Side-chain replacements in a minibinder against a DUF3592 domain-containing protein

The target was a DUF3592 domain-containing protein from Chitinophagaceae, and the sequence used may represent one domain of it. The site consisted of β-strands and nearby loops, and the binder was a largely helical chain of 64 residues. All structures and changes in binding described here were computed, and none was measured experimentally.

Target sequence: MPLVFTRRRIRHMTLHYWALVLLGAGWVVYAEGARYRDACISTEGVAHQLLVVRDGRAQRVRPLFRYVLAGDTLYSVAPNADQPPGTRVRLLVSRAHAWDIEVYDYRFWIARGFSSFPVLLFGGLLYTGLLLQARTVARREALLARYQEQEAFEEAEEE

Starting binder sequence: EDYKNMSPEELLELNKELIEAVKSGKMSGNEGFKIFTEALAAQPGDPEVDYKVFAELKRLARQD

In the starting model, the binder's second helix lay against target His48, Gln49, Leu51, Leu64, Asp72, Tyr75 and Trp99. A loop and short strand met target Val52 and Gln59, and the third helix reached target Val52, Val53, Ser76, Val77 and Trp99. Each candidate was made from the best design so far and compared with it. All replacements were in the binder.

The candidate A41K was predicted to bind more weakly than the starting design. Ala41, in the second helix, had packed against target Tyr75 and made a backbone hydrogen bond to target His48. The lysine variant could not be placed reliably, but a long, charged side chain may be hard to accommodate where the helix approaches the target so closely.

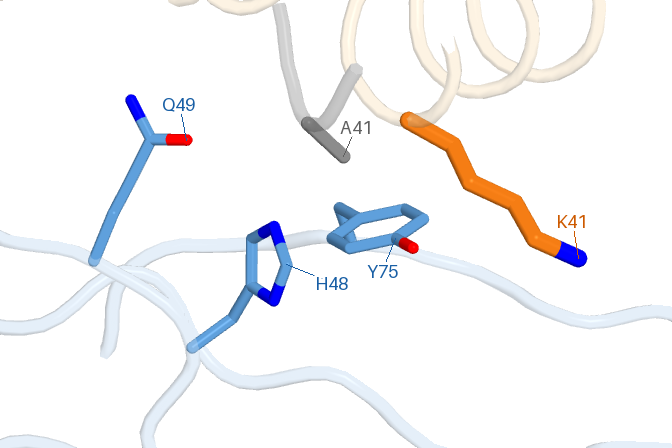
A41K beside target His48, Gln49 and Tyr75, with the old side chain in gray, the new one in orange and target residues in blue. Here and below, any dashes link polar atoms that lie close in one sampled model; the text follows the consensus of the predictions, so the two can differ.

With L40Q, the modelled interaction became weaker. The binder's Leu40 had rested on target Leu51 and Leu64 while its backbone bonded to target Gln49. The variant's position was uncertain, although a polar amide would plausibly suit two leucine neighbours poorly.

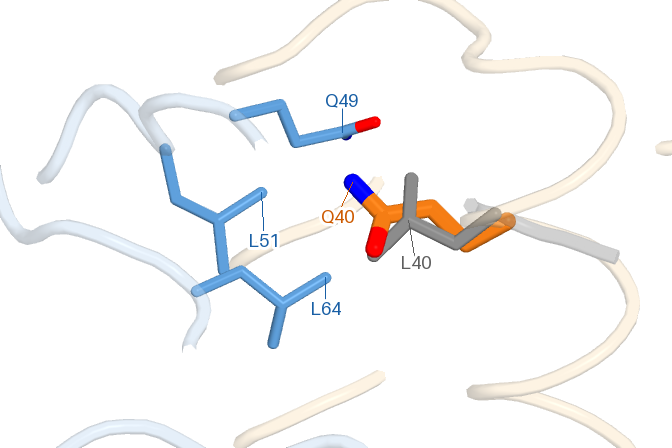
L40Q with target Gln49, Leu51 and Leu64.

R62K left predicted binding about the same. Arg62, in the binder's third helix, had lain against target Trp99. Lysine retained a positive charge on a long chain, but the model was too uncertain to show whether it retained the contact.

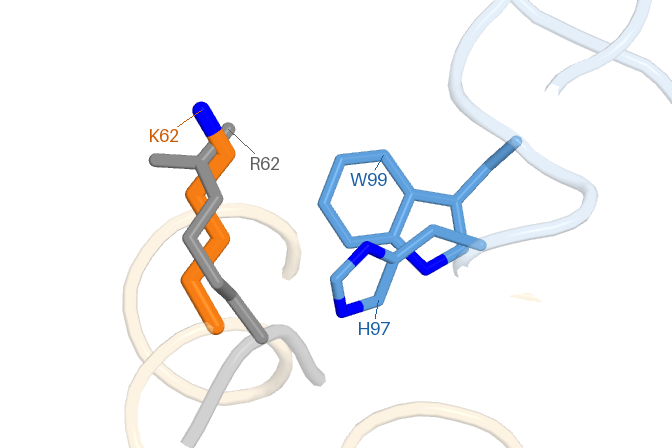
R62K near target His97 and Trp99.

N30Q likewise made little difference to the modelled interaction. Asn30, in the second helix, had formed a hydrogen bond to target Trp99. Glutamine offered the same amide with a longer reach, though no dependable binding geometry emerged. The starting design remained the best design so far.

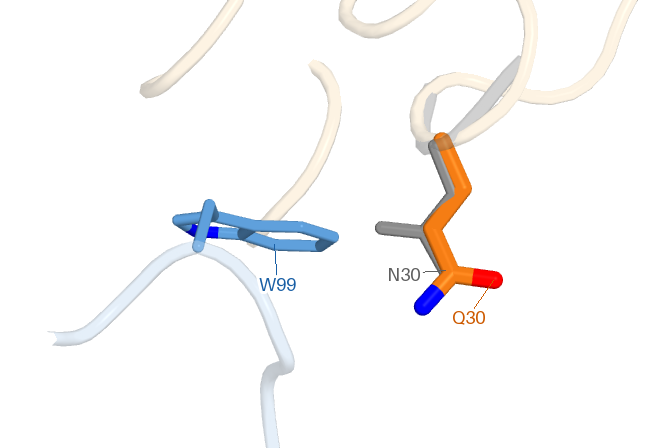
N30Q next to target Trp99.

The candidate D50P was predicted to bind far more tightly. This position, in the binder's short strand just before the third helix, had little direct contact: aspartate grazed target Leu51, and proline grazed target Arg54. The surrounding interface shifted, however. Binder Thr37 gained a hydrogen bond to the backbone of target Tyr75, binder Asp46 settled against target Leu50, and binder Pro47 exchanged packing on target Val52 for packing on Gln49. The salt bridge from binder Lys34 to target Asp72 was lost, as was the contact of binder Leu40 with target Leu64. Because proline restricts backbone rotation, it may have held the strand in a shape suited to the target. D50P was carried forward.

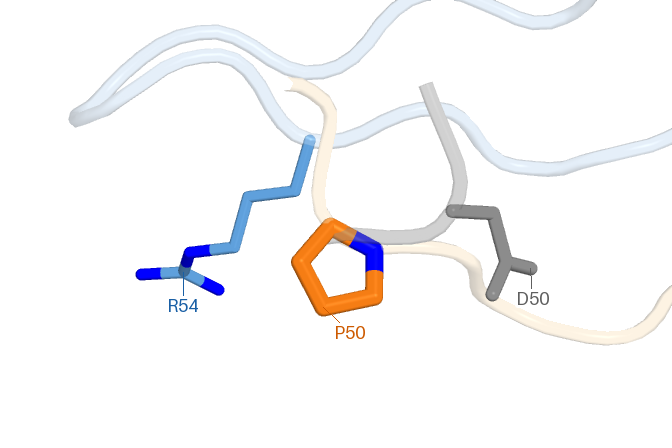
D50P near target Arg54, with the earlier binder superimposed on the variant's pose.

P47E/K58R made the modelled interaction much weaker. In the binder's loop, Pro47 had packed against target Gln49 and Leu51 and shared a backbone hydrogen bond with target Val52. Glutamate kept only the hydrogen bond. In the third helix, Lys58 had rested on target Trp99, whereas arginine merely brushed target Val77. Packing was lost at both positions, and their contributions could not be separated.

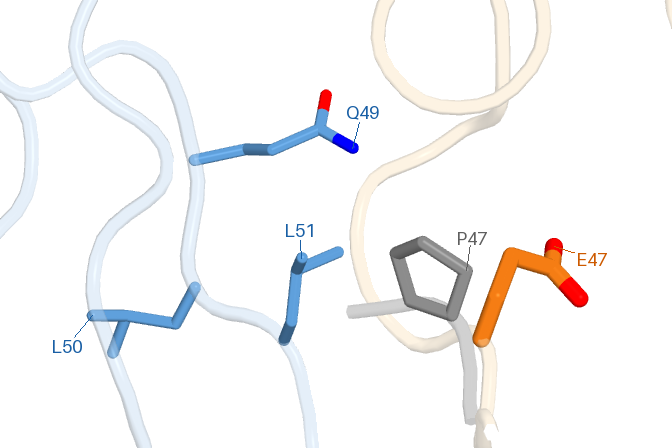
The P47E replacement with target Gln49, Leu50 and Leu51.

A large drop in predicted binding followed N30D/R62Y, and the variant could not be docked with confidence. In the best design so far, binder Asn30 bonded to target Trp99, while binder Arg62 packed on that tryptophan and formed a salt bridge with target Asp100. The replacements added a negative charge and removed a positive one near this acidic loop. That may have been unfavorable, but neither was tested alone.

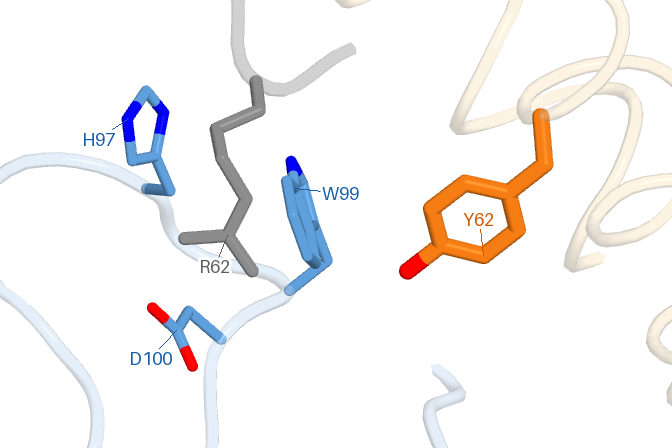
R62Y near target His97, Trp99 and Asp100, with the variant superimposed on the earlier design's pose.

P50N was predicted to bind far more weakly and yielded no reliable arrangement of the complex. The binder's proline had only skimmed target Arg54, so lost contact was an unlikely explanation. Neutral asparagine and charged aspartate both fared much worse than proline, which pointed to backbone restraint, more than removal of a charge, as the benefit. Proline was retained.

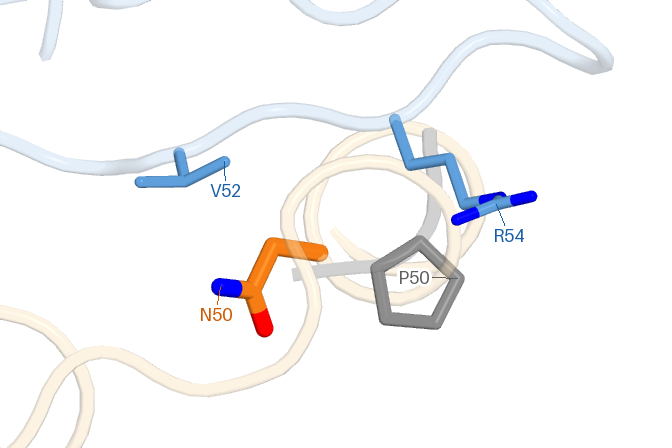
P50N near target Val52 and Arg54, with the variant superimposed on the earlier design's pose.

For E38R, the modelled interaction was essentially unchanged. Glu38, in the second helix, had packed on target Tyr75. Arginine did so too, and added a salt bridge to target Asp72 and a hydrogen bond to the backbone of target Thr73. Binder Lys34 also paired with that aspartate, and the backbone of binder Arg62 bonded to target His97. Such polar contacts compete with water, which may explain the lack of a net gain. The replacement was not kept.

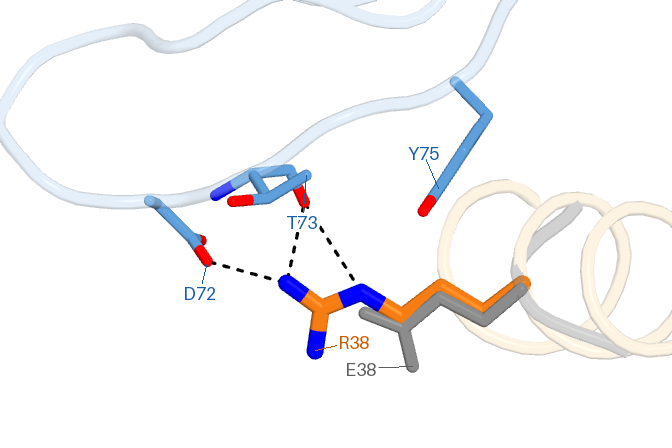
E38R with target Asp72, Thr73 and Tyr75.

T37Q/D46N was predicted to bind about as tightly as the best design so far. In the second helix, glutamine gave up the hydrogen bond from Thr37 to the backbone of target Tyr75 but packed on both Tyr75 and Ser76. In the loop, Asn46 kept the contact with target Leu50 and added a hydrogen bond to its backbone. Binder Asn30 gained a bond to target His97, while binder Glu38 lost target Tyr75 and binder Pro47 lost target Leu51. Gains and losses may have offset each other, and the pair was set aside.

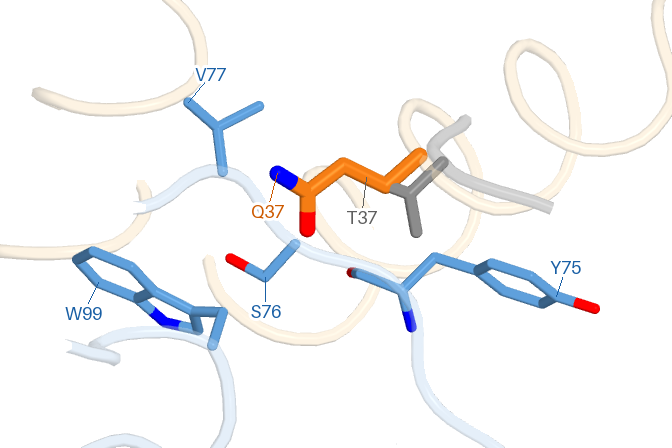
The T37Q replacement with target Tyr75, Ser76, Val77 and Trp99.

E38N/P47I weakened the modelled interaction. Asn38 still lay against target Tyr75, as the glutamate had. Ile47 made backbone hydrogen bonds with target Leu50 and Val52 but lost the proline's packing on target Gln49 and Leu51. The loop was therefore the likelier source of the decline, although the pair alone could not establish this.

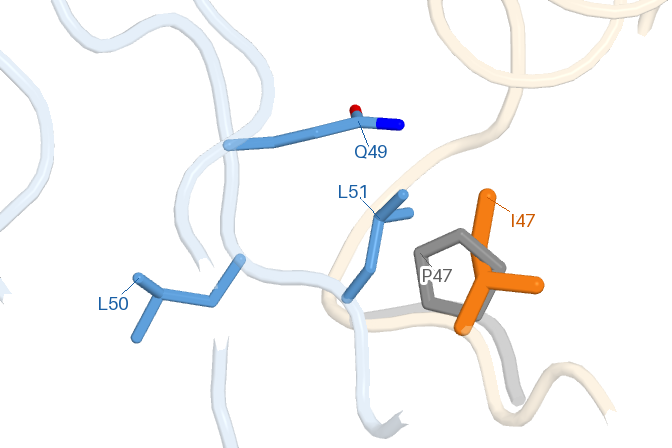
The P47I replacement from E38N/P47I, with target Gln49, Leu50 and Leu51.

On its own, P47I was also predicted to bind more weakly, so the loop replacement was sufficient to cause a decline. Isoleucine kept the packing on target Leu51 and the backbone bond with target Val52 but did not pack on target Gln49. Every variant lacking Pro47 had lost that contact, suggesting that the ring's compact shape or rigidity mattered more than hydrophobicity alone.

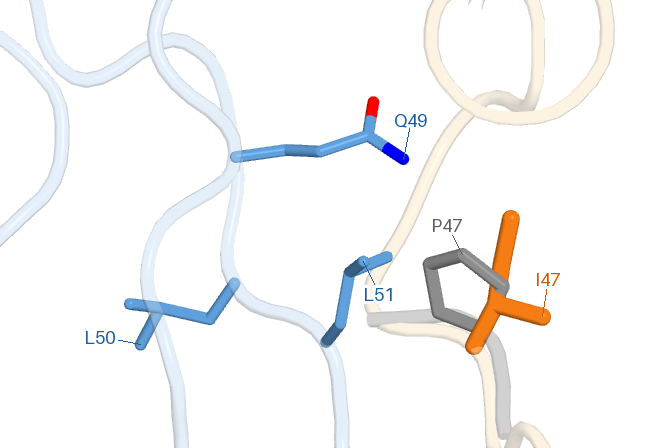
The single replacement P47I with target Gln49, Leu50 and Leu51.

K58L produced no appreciable change in predicted binding. The binder's Lys58 had packed on target Trp99, whereas leucine made no persistent contact with the target. Binder Ala61 and Arg62 also left the tryptophan, but binder Lys34 came to rest on it, and the Arg62 backbone bonded to target His97. The second helix may thus have compensated for the third. The replacement was not adopted.

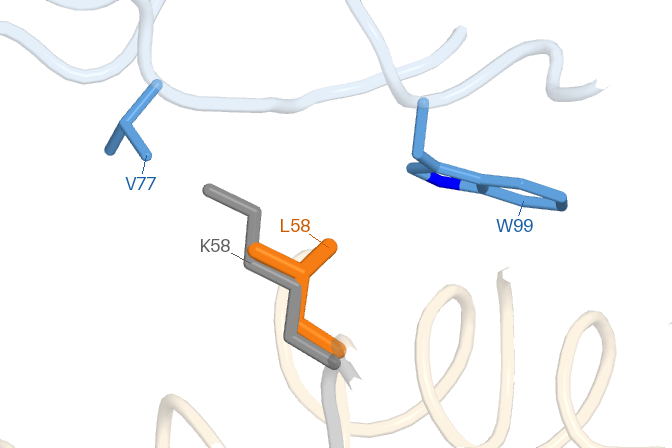
K58L near target Val77 and Trp99.

With N15G/D46T, the modelled interaction became stronger. Position 15, in the binder's first helix, had no lasting target contact as either asparagine or glycine. In the loop, Asp46 had packed only on target Leu50, whereas threonine packed on both Leu50 and Leu51. Binder Lys34 gained contact with target Trp99 as binder Ala61 and Arg62 lost it. An uncharged side chain bearing a methyl group plausibly suited the two leucines, but neither replacement was isolated, and an indirect effect of the glycine remained possible. Both were carried forward with D50P.

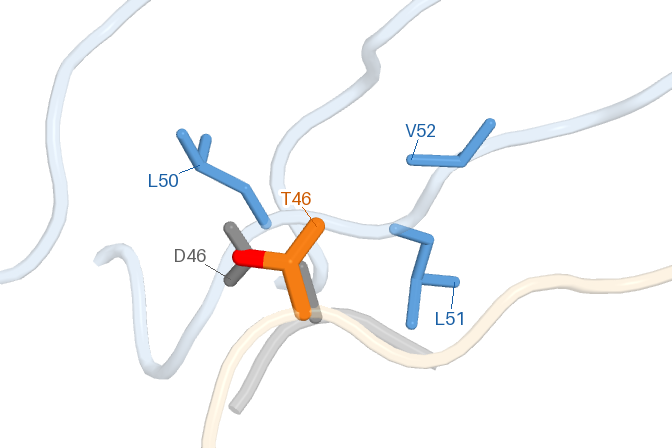
The D46T replacement with target Leu50, Leu51 and Val52.

The candidate F54L was predicted to bind about equally well. Leucine packed against target Val77, as the binder's Phe54 had done from the third helix. Binder Val49 gained contact with target Val53, and binder Lys58 bonded to the backbone of target Val77. A smaller hydrophobic side chain seemed adequate here, but it offered no clear advantage and was not kept.

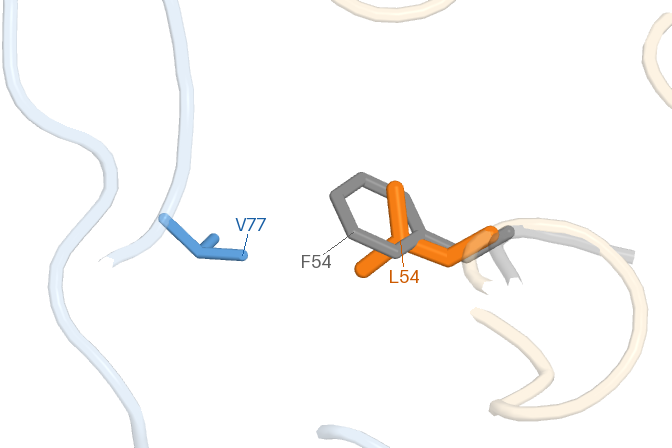
F54L beside target Val77.

Predicted binding held steady with F33Y. In the binder's second helix, tyrosine preserved the packing of Phe33 against target Trp99, and its hydroxyl group allowed a hydrogen bond to target Ser76. The new bond may only have repaid the cost of taking that group out of water.

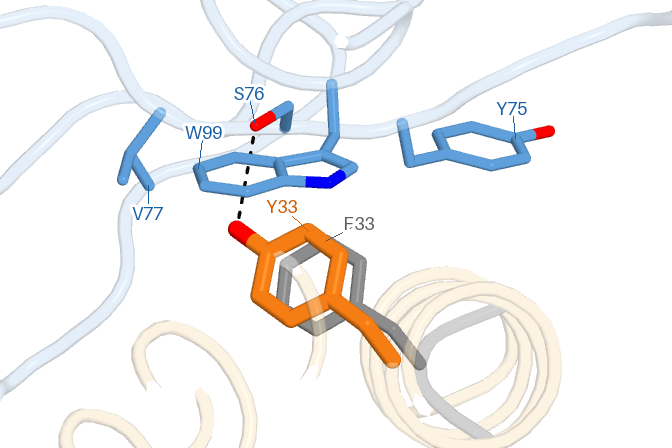
F33Y with target Tyr75, Ser76, Val77 and Trp99.

E13A/F33Y also left the modelled interaction much as it was. Binder Tyr33 again packed on target Trp99 and bonded to target Ser76. Position 13, in the first helix, made no regular target contact before or after replacement, consistent with the similar result for F33Y alone.

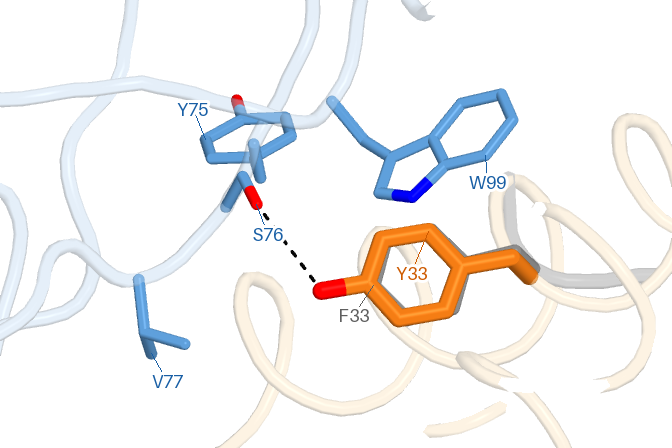
The F33Y replacement from E13A/F33Y, with target Tyr75, Ser76, Val77 and Trp99.

F33Y/K58Q was predicted to bind neither more tightly nor more weakly to any clear degree. Binder Tyr33 made the same contacts as before. Gln58 only brushed target Val77 and Trp99, where lysine had packed on the tryptophan, and binder Arg62 lost its packing on target His97. As with K58L, the lysine appeared dispensable. None of the tyrosine-containing candidates was carried forward.

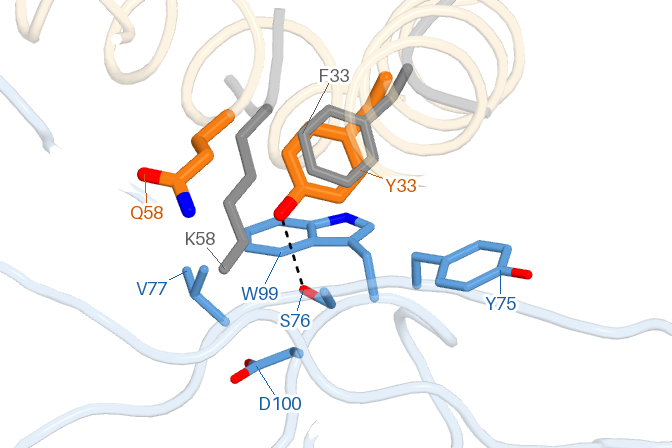
F33Y/K58Q with target Tyr75, Ser76, Val77, Trp99 and Asp100.

The best design overall was N15G/D46T/D50P. It had a confidently modelled interface and was predicted to bind far more tightly than the starting design.

Final binder sequence: EDYKNMSPEELLELGKELIEAVKSGKMSGNEGFKIFTEALAAQPGTPEVPYKVFAELKRLARQD

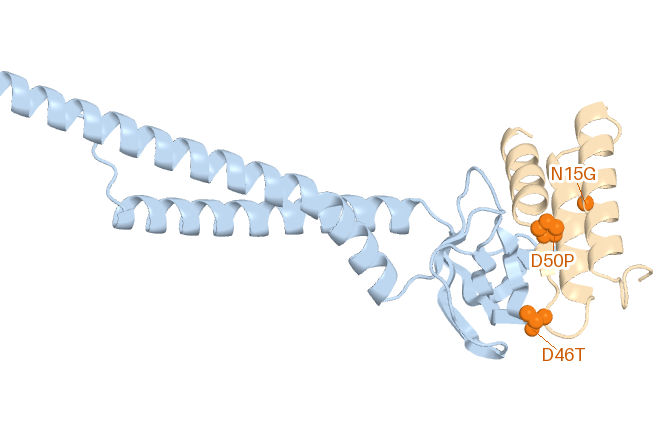
The final complex, with the target in pale blue, the binder in pale orange and side chains that differ from the start as orange spheres.

Taken together, the predictions favored a binder whose loop and short strand paired with the target's backbone. In the final model, binder Pro47, Val49 and Tyr51 made backbone hydrogen bonds along target Val52 and Arg54, and binder Glu48 formed a salt bridge with that arginine. Proline was preferred at binder positions 47 and 50, the first apparently for its fit against target Gln49 and Leu51 and the second probably for its rigidity. Threonine at binder position 46 covered target Leu50 and Leu51, although its benefit was seen only together with N15G.

On the binder's helices, the predictions favored hydrophobic Leu40 against target Leu51 and small Ala41 against target Tyr75, a ring also covered by binder Thr37 and Glu38. Either phenylalanine or tyrosine at binder position 33 served against target Trp99, and either phenylalanine or leucine at position 54 against target Val77. Binder positions 38 and 58 were tolerant, and extra polar contacts from positions 33 and 38 brought no predicted gain. The changes to avoid were replacing either proline, putting glutamine at position 40 or lysine at position 41, and the pair N30D/R62Y, which removed the amide facing target Trp99 together with the positive charge facing target Asp100.